# Single-residue edits to a minibinder against a DUF1803 domain-containing protein

The target is a DUF1803 domain-containing protein from Cyanophyceae.

Target sequence: MAKFFQDHMWQDSIFAIKLSCKVSDFEAFYGQLLEKLPQTSEETRRRNAGTIVRRFFPERTLNQPTRLTFRNYKDENLLQHLMRYQFLVSEPVIADFAKLHVLNCEPGEILEFGELADSFLQQTYGEVKPKLKQRLSAALQATGLVTRSQKIMYIRDQTNIELAFGVLLHVLFAPQATTIPVKDILNHVFWRYLGLRSPSDVVKLLRWLEAKKIIVKYVRADQLEQVTTAYSADEIFNHKRLL

Starting binder sequence: RELTGMEEWSQGKFLALLRRWRRSGSPERLREAARLYDELMAADAANFNAFIARHVTKEALEEFLAAHGRR

Co-folded model of the target and the binder:
């Protein structure tokens, strides 16, 4: 049986990532996070800080794409997309719901959340706890995957994802410059978490990145389909020409 | 075993097409779902049948298979 997931804590997580940009040491960051989180109970602040660290600072390190890119780009949209990726990686039950019921839907499509969440939670946990269903709904909204208008939940389009895609491509596949089979890129979930809805959309974005010189070369010939990068992940974190 | 991102995308796509077809009755949605069903069964029937058992109702599957046989 999977463990119960916590509240999404989206605004406190944004605060934490921005705070982490102002310190160079994890222990200094964590101490300030515990002090500055808004909950009145020290026990609650400790629990919430622990959850934020598990989600956004895995291995208790400040070396995270969210922090490193926000320091350089100061881009709230990029931060939102990278946070959605890390959140879904860190919350496999919520990610499973999204993969089954959200990520393959079209923008503006109505999500029958009540029925789908009941079935999913019953199958996952053997019961439908109302608080857990509410947390699932809130998490899907906070990550930007869905929106609610007049009590109807809609699939939300993800826009301006190109920089986040470039960042994650390098972090996951090219920490140093290399050649990457397109098959390996397509077999990773990251492009789905960013909002691309098909392998053809991924290929179109790879060609666009080549045109923007973020990657050096996209090649498709017979049995060969690969991309070649010229930048390390560190160079991408600090690159002034990225979109 | 653990699914690749492409396997997860393909299975999720089938589920989305099946729902759209059940809502609309669209012959195009049915043809798309049927092609993907055949591809997933050909690639790894045991894995895809396990996915179906977990995520597709018996009623939905029976409707689809009846329509697939007539397409």

All structures and binding outcomes described here are computational predictions, and none has been measured.

## R23F

For the R23F mutant, predicted affinity falls relative to the starting design. Binder Arg23, on helix 1, only grazes target Glu109. With phenylalanine in its place the complex cannot be modelled with confidence, so the new contacts are unknown. Losing a positive charge near an acidic residue may contribute, and Arg23 stays.

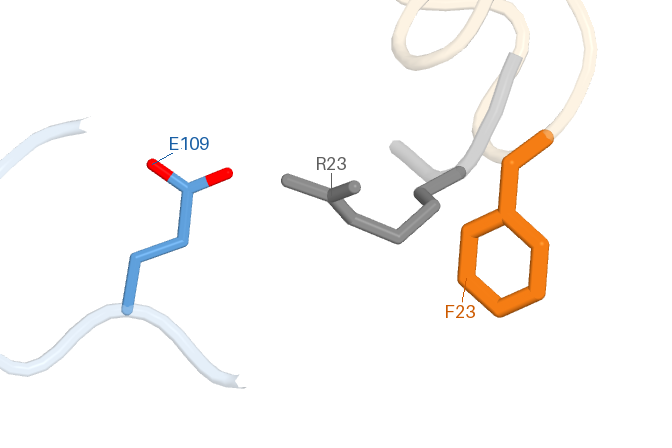
The R23F edit beside target Glu109, with the old side chain in gray, the new one in orange and the target residue in blue. Only one of the repeated predictions is pictured each time, with dashes for its possible hydrogen bonds; a bond that most other predictions lack is treated as absent in the text.

## L15T

The L15T mutant is predicted to bind more loosely than the starting design. Binder Leu15, on helix 1, lies at the edge of contact with target Leu100 and His101, and the mutant yields no reliable binding geometry. The smaller, more polar threonine may be a poorer neighbour for the target's leucine. The edit is dropped.

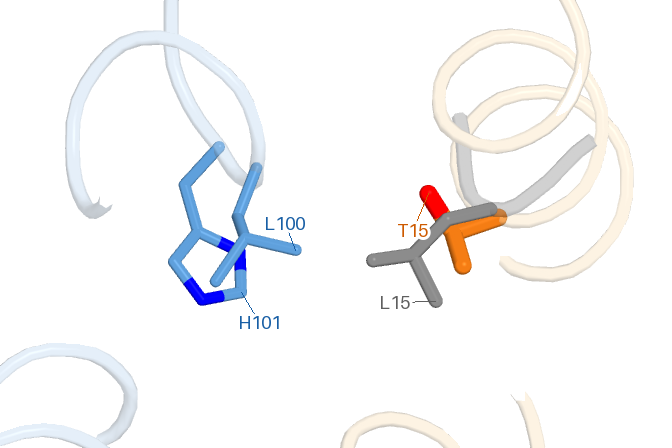
The L15T edit with target Leu100 and His101.

## L36A

Computed binding after L36A is better than that of the starting design. Neither leucine nor alanine at this helix 2 position keeps a stable contact with the target, so the contacts do not explain the gain. The mutant becomes the best design so far.

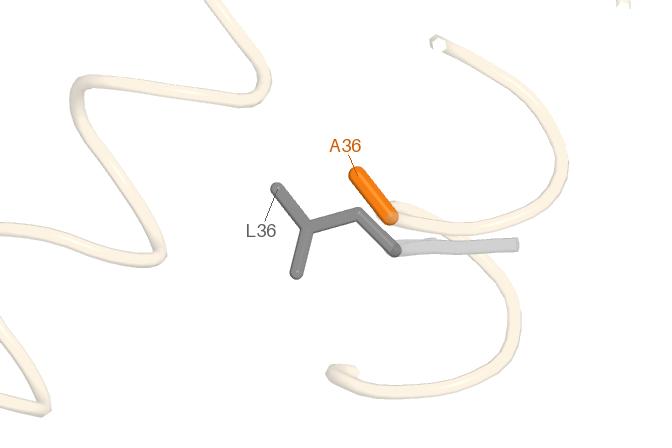
The L36A edit, with no target residue near enough to be drawn.

## S10A

With S10A added, the predicted strength of binding grows. Position 10, on helix 1, has no persistent target contact before or after the edit. Elsewhere, binder Lys13 gains a salt bridge with target Glu106, and binder Arg19 settles against target Leu116. Alanine favors helices more than serine does and may act indirectly by steadying helix 1. S10A is carried forward with L36A.

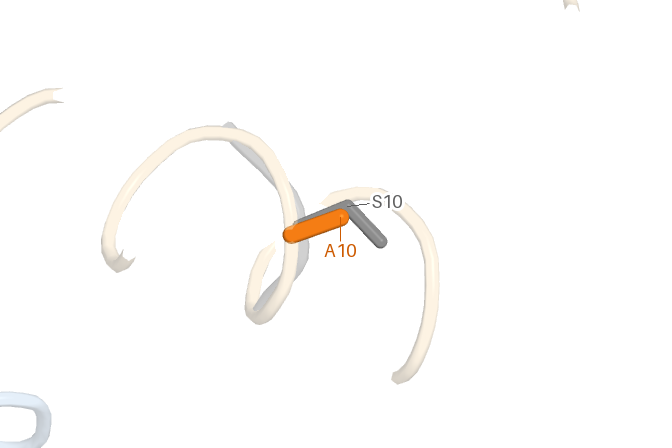
The S10A edit, with no target residue within drawing range.

## R19Q

For the R19Q mutant, modelled affinity drops relative to the best design so far. Binder Arg19, on helix 1, hydrogen-bonds to target His101 and rests against target Leu116. Glutamine loses the bond and only brushes Leu116, probably because it has less reach. Binder Leu15 gains packing against target Leu100, but this does not compensate, and Arg19 is retained.

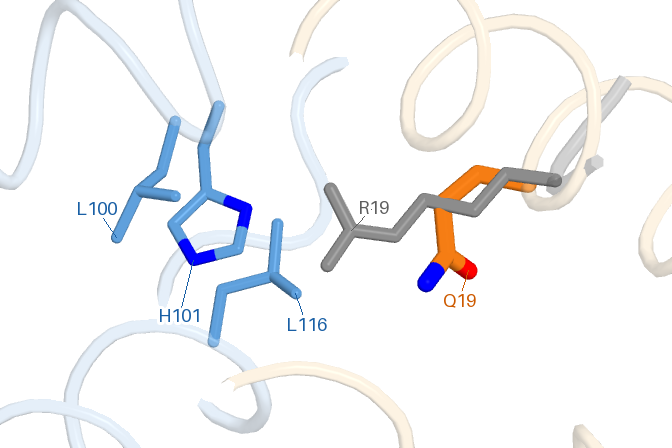
The R19Q edit with target Leu100, His101 and Leu116.

## W9M

The W9M mutant is expected to bind far more loosely than the best design so far. Binder Trp9, on helix 1, nestles against target Trp191, Arg192, Ser198 and Pro199. Its side chain hydrogen-bonds to the backbone of target Arg197, and its backbone to target Asn104.

Methionine keeps only the packing with target Trp191, Arg192 and Pro199, and binder Lys13 loses its salt bridge to target Glu106. A flexible thioether apparently cannot replace the broad face and hydrogen-bond donor of the indole ring. Trp9 stays.

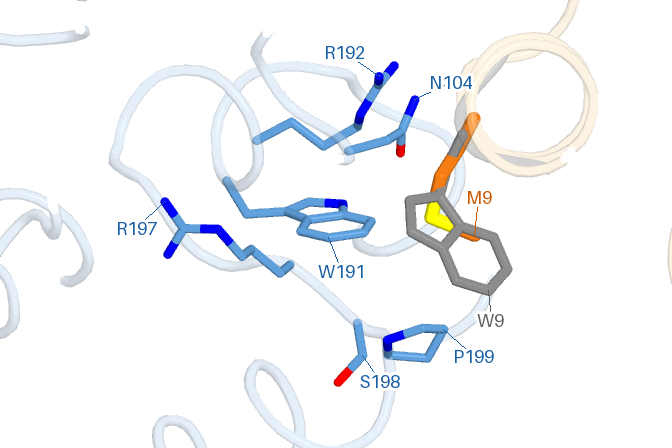
The W9M edit with target Asn104, Trp191, Arg192, Arg197, Ser198 and Pro199.

## R54F

Predicted binding after R54F is worse than that of the best design so far. Binder Arg54, on helix 3, hydrogen-bonds through its backbone to target Gln123. Phenylalanine preserves this bond and adds packing against the same residue, so the contacts leave the decline unexplained. The edit is not kept.

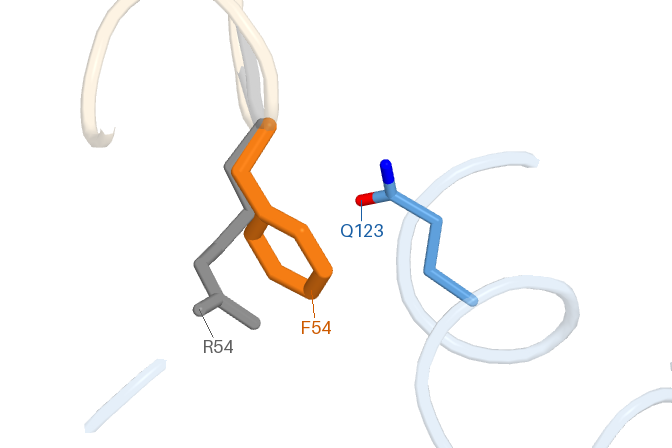
The R54F edit with target Gln123.

## R23F on the L36A/S10A background

When R23F is made in the L36A/S10A design, the computed strength of binding shrinks sharply. Here binder Arg23 forms a salt bridge with target Glu109, whereas phenylalanine finds no lasting contact. Binder Lys13 also loses its bridge to target Glu106, and binder Arg19 its packing with target Leu116. Both R23F results suggest that this acidic patch prefers a positive partner, and the arginine remains.

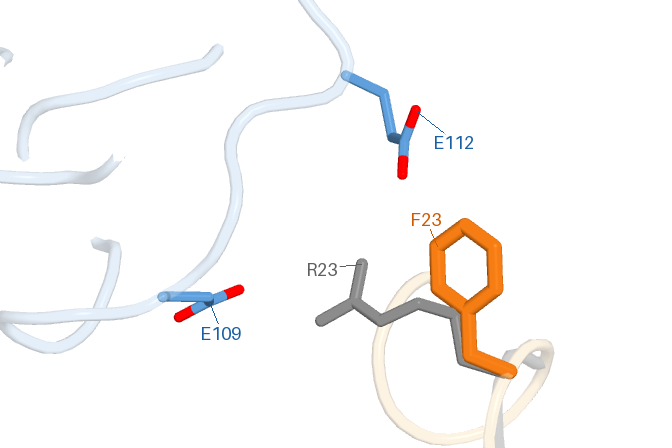
The R23F edit with target Glu109 and Glu112.

## R20E

For the R20E mutant, predicted affinity falls far below that of the best design so far. Binder Arg20, on helix 1, hydrogen-bonds to the backbone of target Asn104 and forms a salt bridge with target Glu109. Glutamate makes neither interaction and puts a negative charge near Glu109, which also loses its bridge to binder Arg23. Repulsion probably compounds the lost bonds, and the edit is discarded.

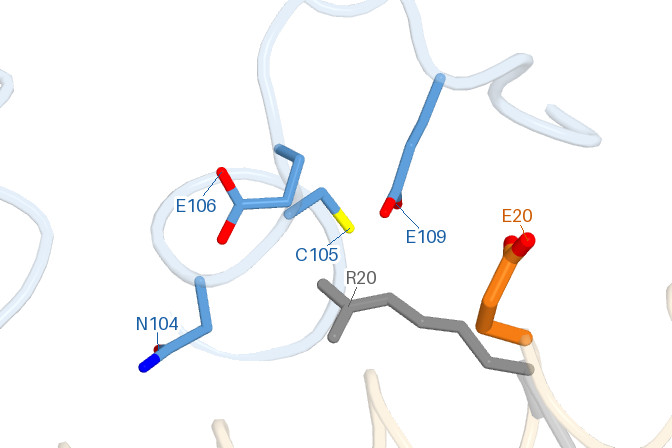
The R20E edit with target Asn104, Cys105, Glu106 and Glu109.

## F51I

The F51I mutant is modelled as a much looser binder than the best design so far. Binder Phe51, on helix 3, lies against target Leu100, while isoleucine holds no stable target contact. The salt bridge from binder Lys13 to target Glu106 and the backbone hydrogen bond from binder Arg54 to target Gln123 also disappear. Hydrophobicity alone seems insufficient without the reach of the aromatic ring. Phe51 is retained.

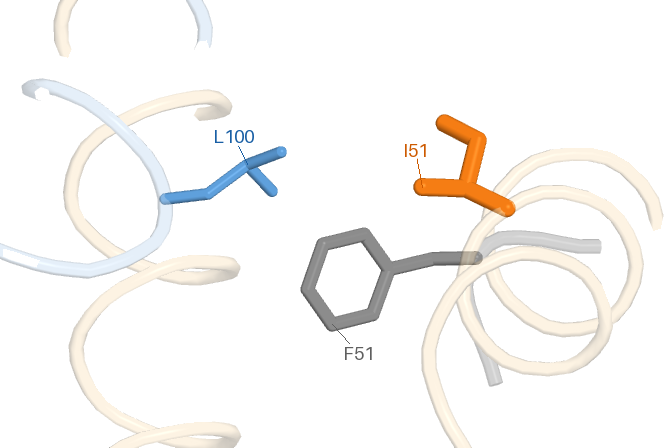
The F51I edit with target Leu100.

## M6Q

Computed binding after M6Q is worse than that of the best design so far. Binder Met6, near the start of helix 1, fits against target Leu186, Asn187 and Pro199. Glutamine still meets Leu186 and hydrogen-bonds to Asn187 but gives up Pro199, while binder Trp9 gains packing with target Arg197. These additions apparently do not repay the lost nonpolar contact, and Met6 stays.

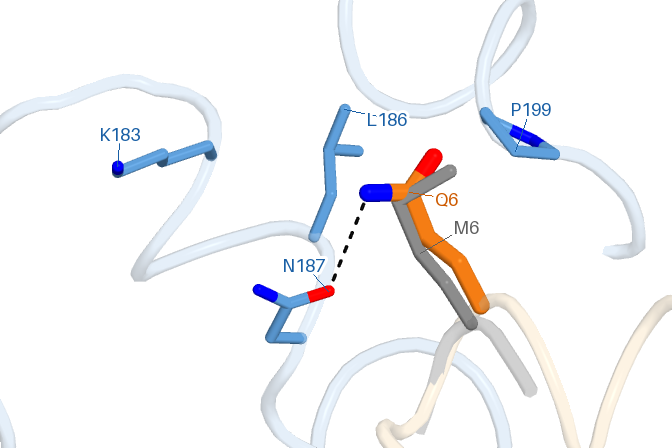
The M6Q edit with target Lys183, Leu186, Asn187 and Pro199.

## G12Q

For the G12Q mutant, the predicted strength of binding grows greatly. Binder Gly12, on helix 1, scarcely reaches target Lys99 and Asn104. Glutamine lies along Lys99 and hydrogen-bonds to target Arg192. It plausibly fills space that glycine leaves empty, and it may also stabilize the helix.

Nearby contacts shift as well. Binder Thr4 and Gly5 release target Asn187, which now hydrogen-bonds to the backbone of binder Met6. Binder Trp9 exchanges its backbone hydrogen bond to target Asn104 for one from its side chain, and binder Leu15 closes against target Leu100. G12Q joins L36A/S10A in the best design so far.

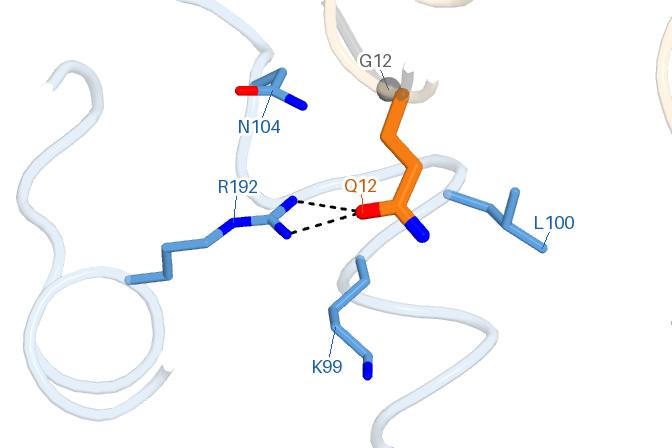
The G12Q edit with target Lys99, Leu100, Asn104 and Arg192.

## E8R

For the E8R mutant, modelled affinity stays about level with the best design so far. Binder Glu8, on helix 1, forms a salt bridge with target Lys99, and arginine makes no consistent target contact. That even a charge reversal is tolerated suggests the bridge contributes little. The edit is not adopted.

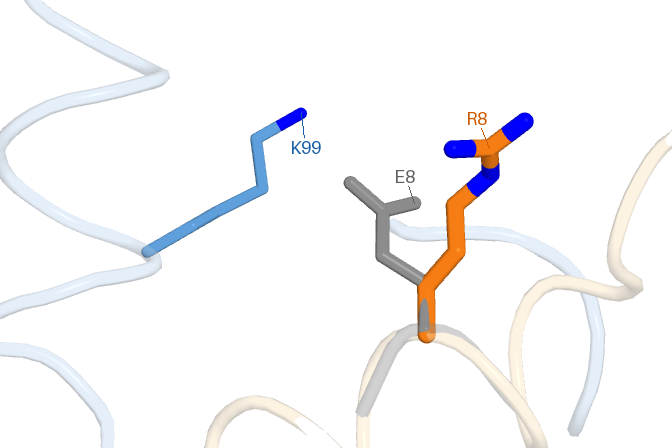
The E8R edit with target Lys99.

## L15D

The L15D mutant is predicted to bind less tightly than the best design so far. Binder Leu15 now sits against target Leu100, whereas aspartate only skims target Leu100 and His101. As with threonine, a short polar side chain seems a poor match for this nonpolar contact. Leu15 remains.

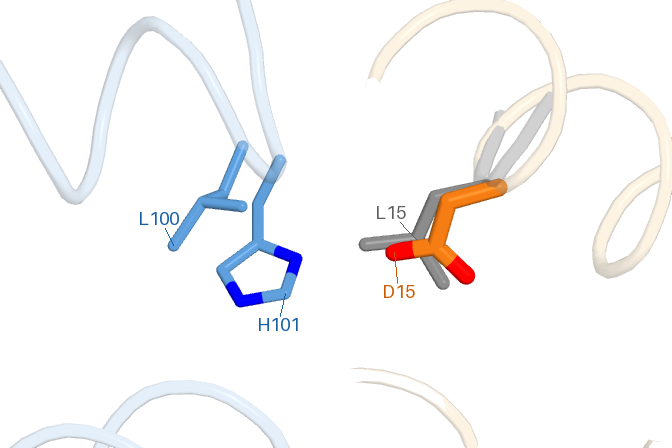
The L15D edit with target Leu100 and His101.

## W9M on the L36A/S10A/G12Q background

Expected binding after W9M is again worse than that of the best design so far, though by less than before. Methionine retains packing with target Arg192 and Pro199. It loses the tryptophan's packing with target Trp191 and Ser198, along with the hydrogen bonds to target Asn104 and the Arg197 backbone. The indole appears to suit this site in either background and is kept.

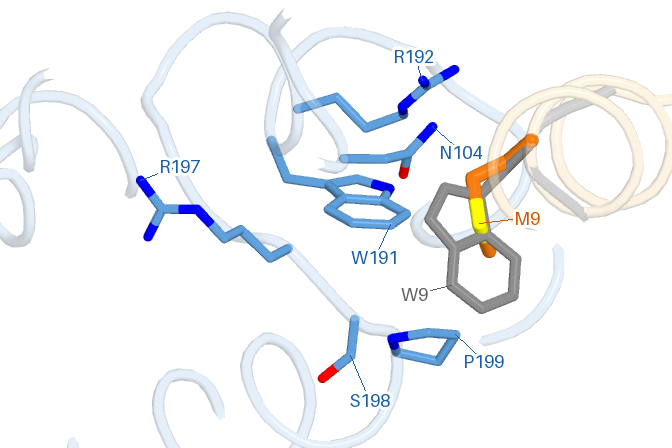
The W9M edit among target Asn104, Trp191, Arg192, Arg197, Ser198 and Pro199.

## E8Q

For the E8Q mutant, the computed strength of binding is essentially unchanged. Glutamine gives up the salt bridge to target Lys99 and makes only glancing contact with target Arg192. Together with E8R, this implies that the charge at binder position 8 matters little. With no gain from the edit, Glu8 stays.

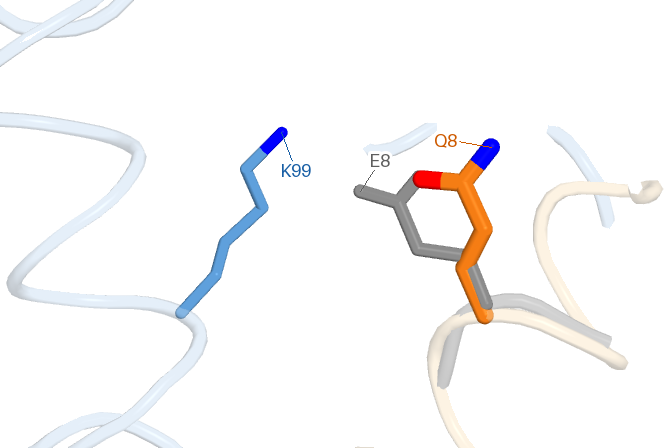
The E8Q edit with target Lys99.

## L36A/S10A/G12Q

The best design overall is L36A/S10A/G12Q. It is predicted to bind far better than the starting design, and its interface is modelled with confidence.

Final binder sequence: RELTGMEEWAQQKFLALLRRWRRSGSPERLREAARAYDELMAADAANFNAFIARHVTKEALEEFLAAHGRR

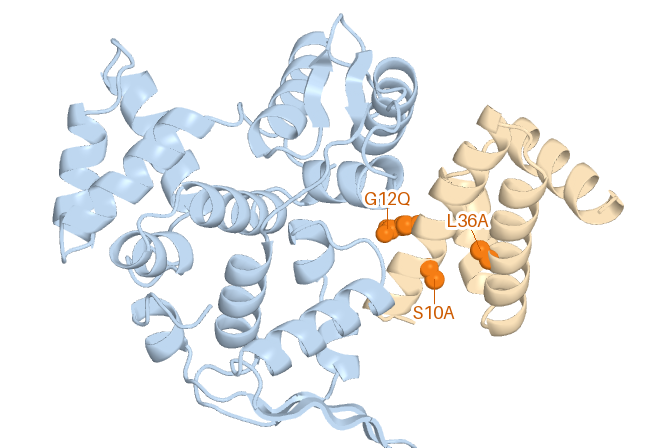
The whole final complex, with the target in pale blue, the binder in pale orange and the L36A/S10A/G12Q side chains as orange spheres.

## What the predictions favor

The predictions favor an interface carried by binder helix 1 with support from helix 3. Early in helix 1, they prefer nonpolar Met6 against target Leu186 and Pro199, and the large, hydrogen-bonding ring of Trp9 against target Trp191, Arg192, Ser198 and Pro199. At binder position 12, a glutamine that reaches target Lys99 and Arg192 is strongly preferred to glycine.

Target Leu100 is best served by sizeable hydrophobic partners, here binder Leu15 and Phe51. Further along helix 1, long basic side chains are favored: binder Arg19 for target His101, and binder Arg20 and Arg23 for target Glu109. Alanine at binder positions 10 and 36 helps without steady target contact, and arginine is preferred to phenylalanine at 54 for reasons the contacts do not reveal. Binder position 8 tolerates glutamate, glutamine or arginine.

In the binder, the predictions argue against replacing the aromatic rings at 9 and 51 with smaller side chains, placing polar residues at 6 or 15, and removing the arginines at 19, 20 and 23, especially where the replacement brings a negative charge close to target Glu109.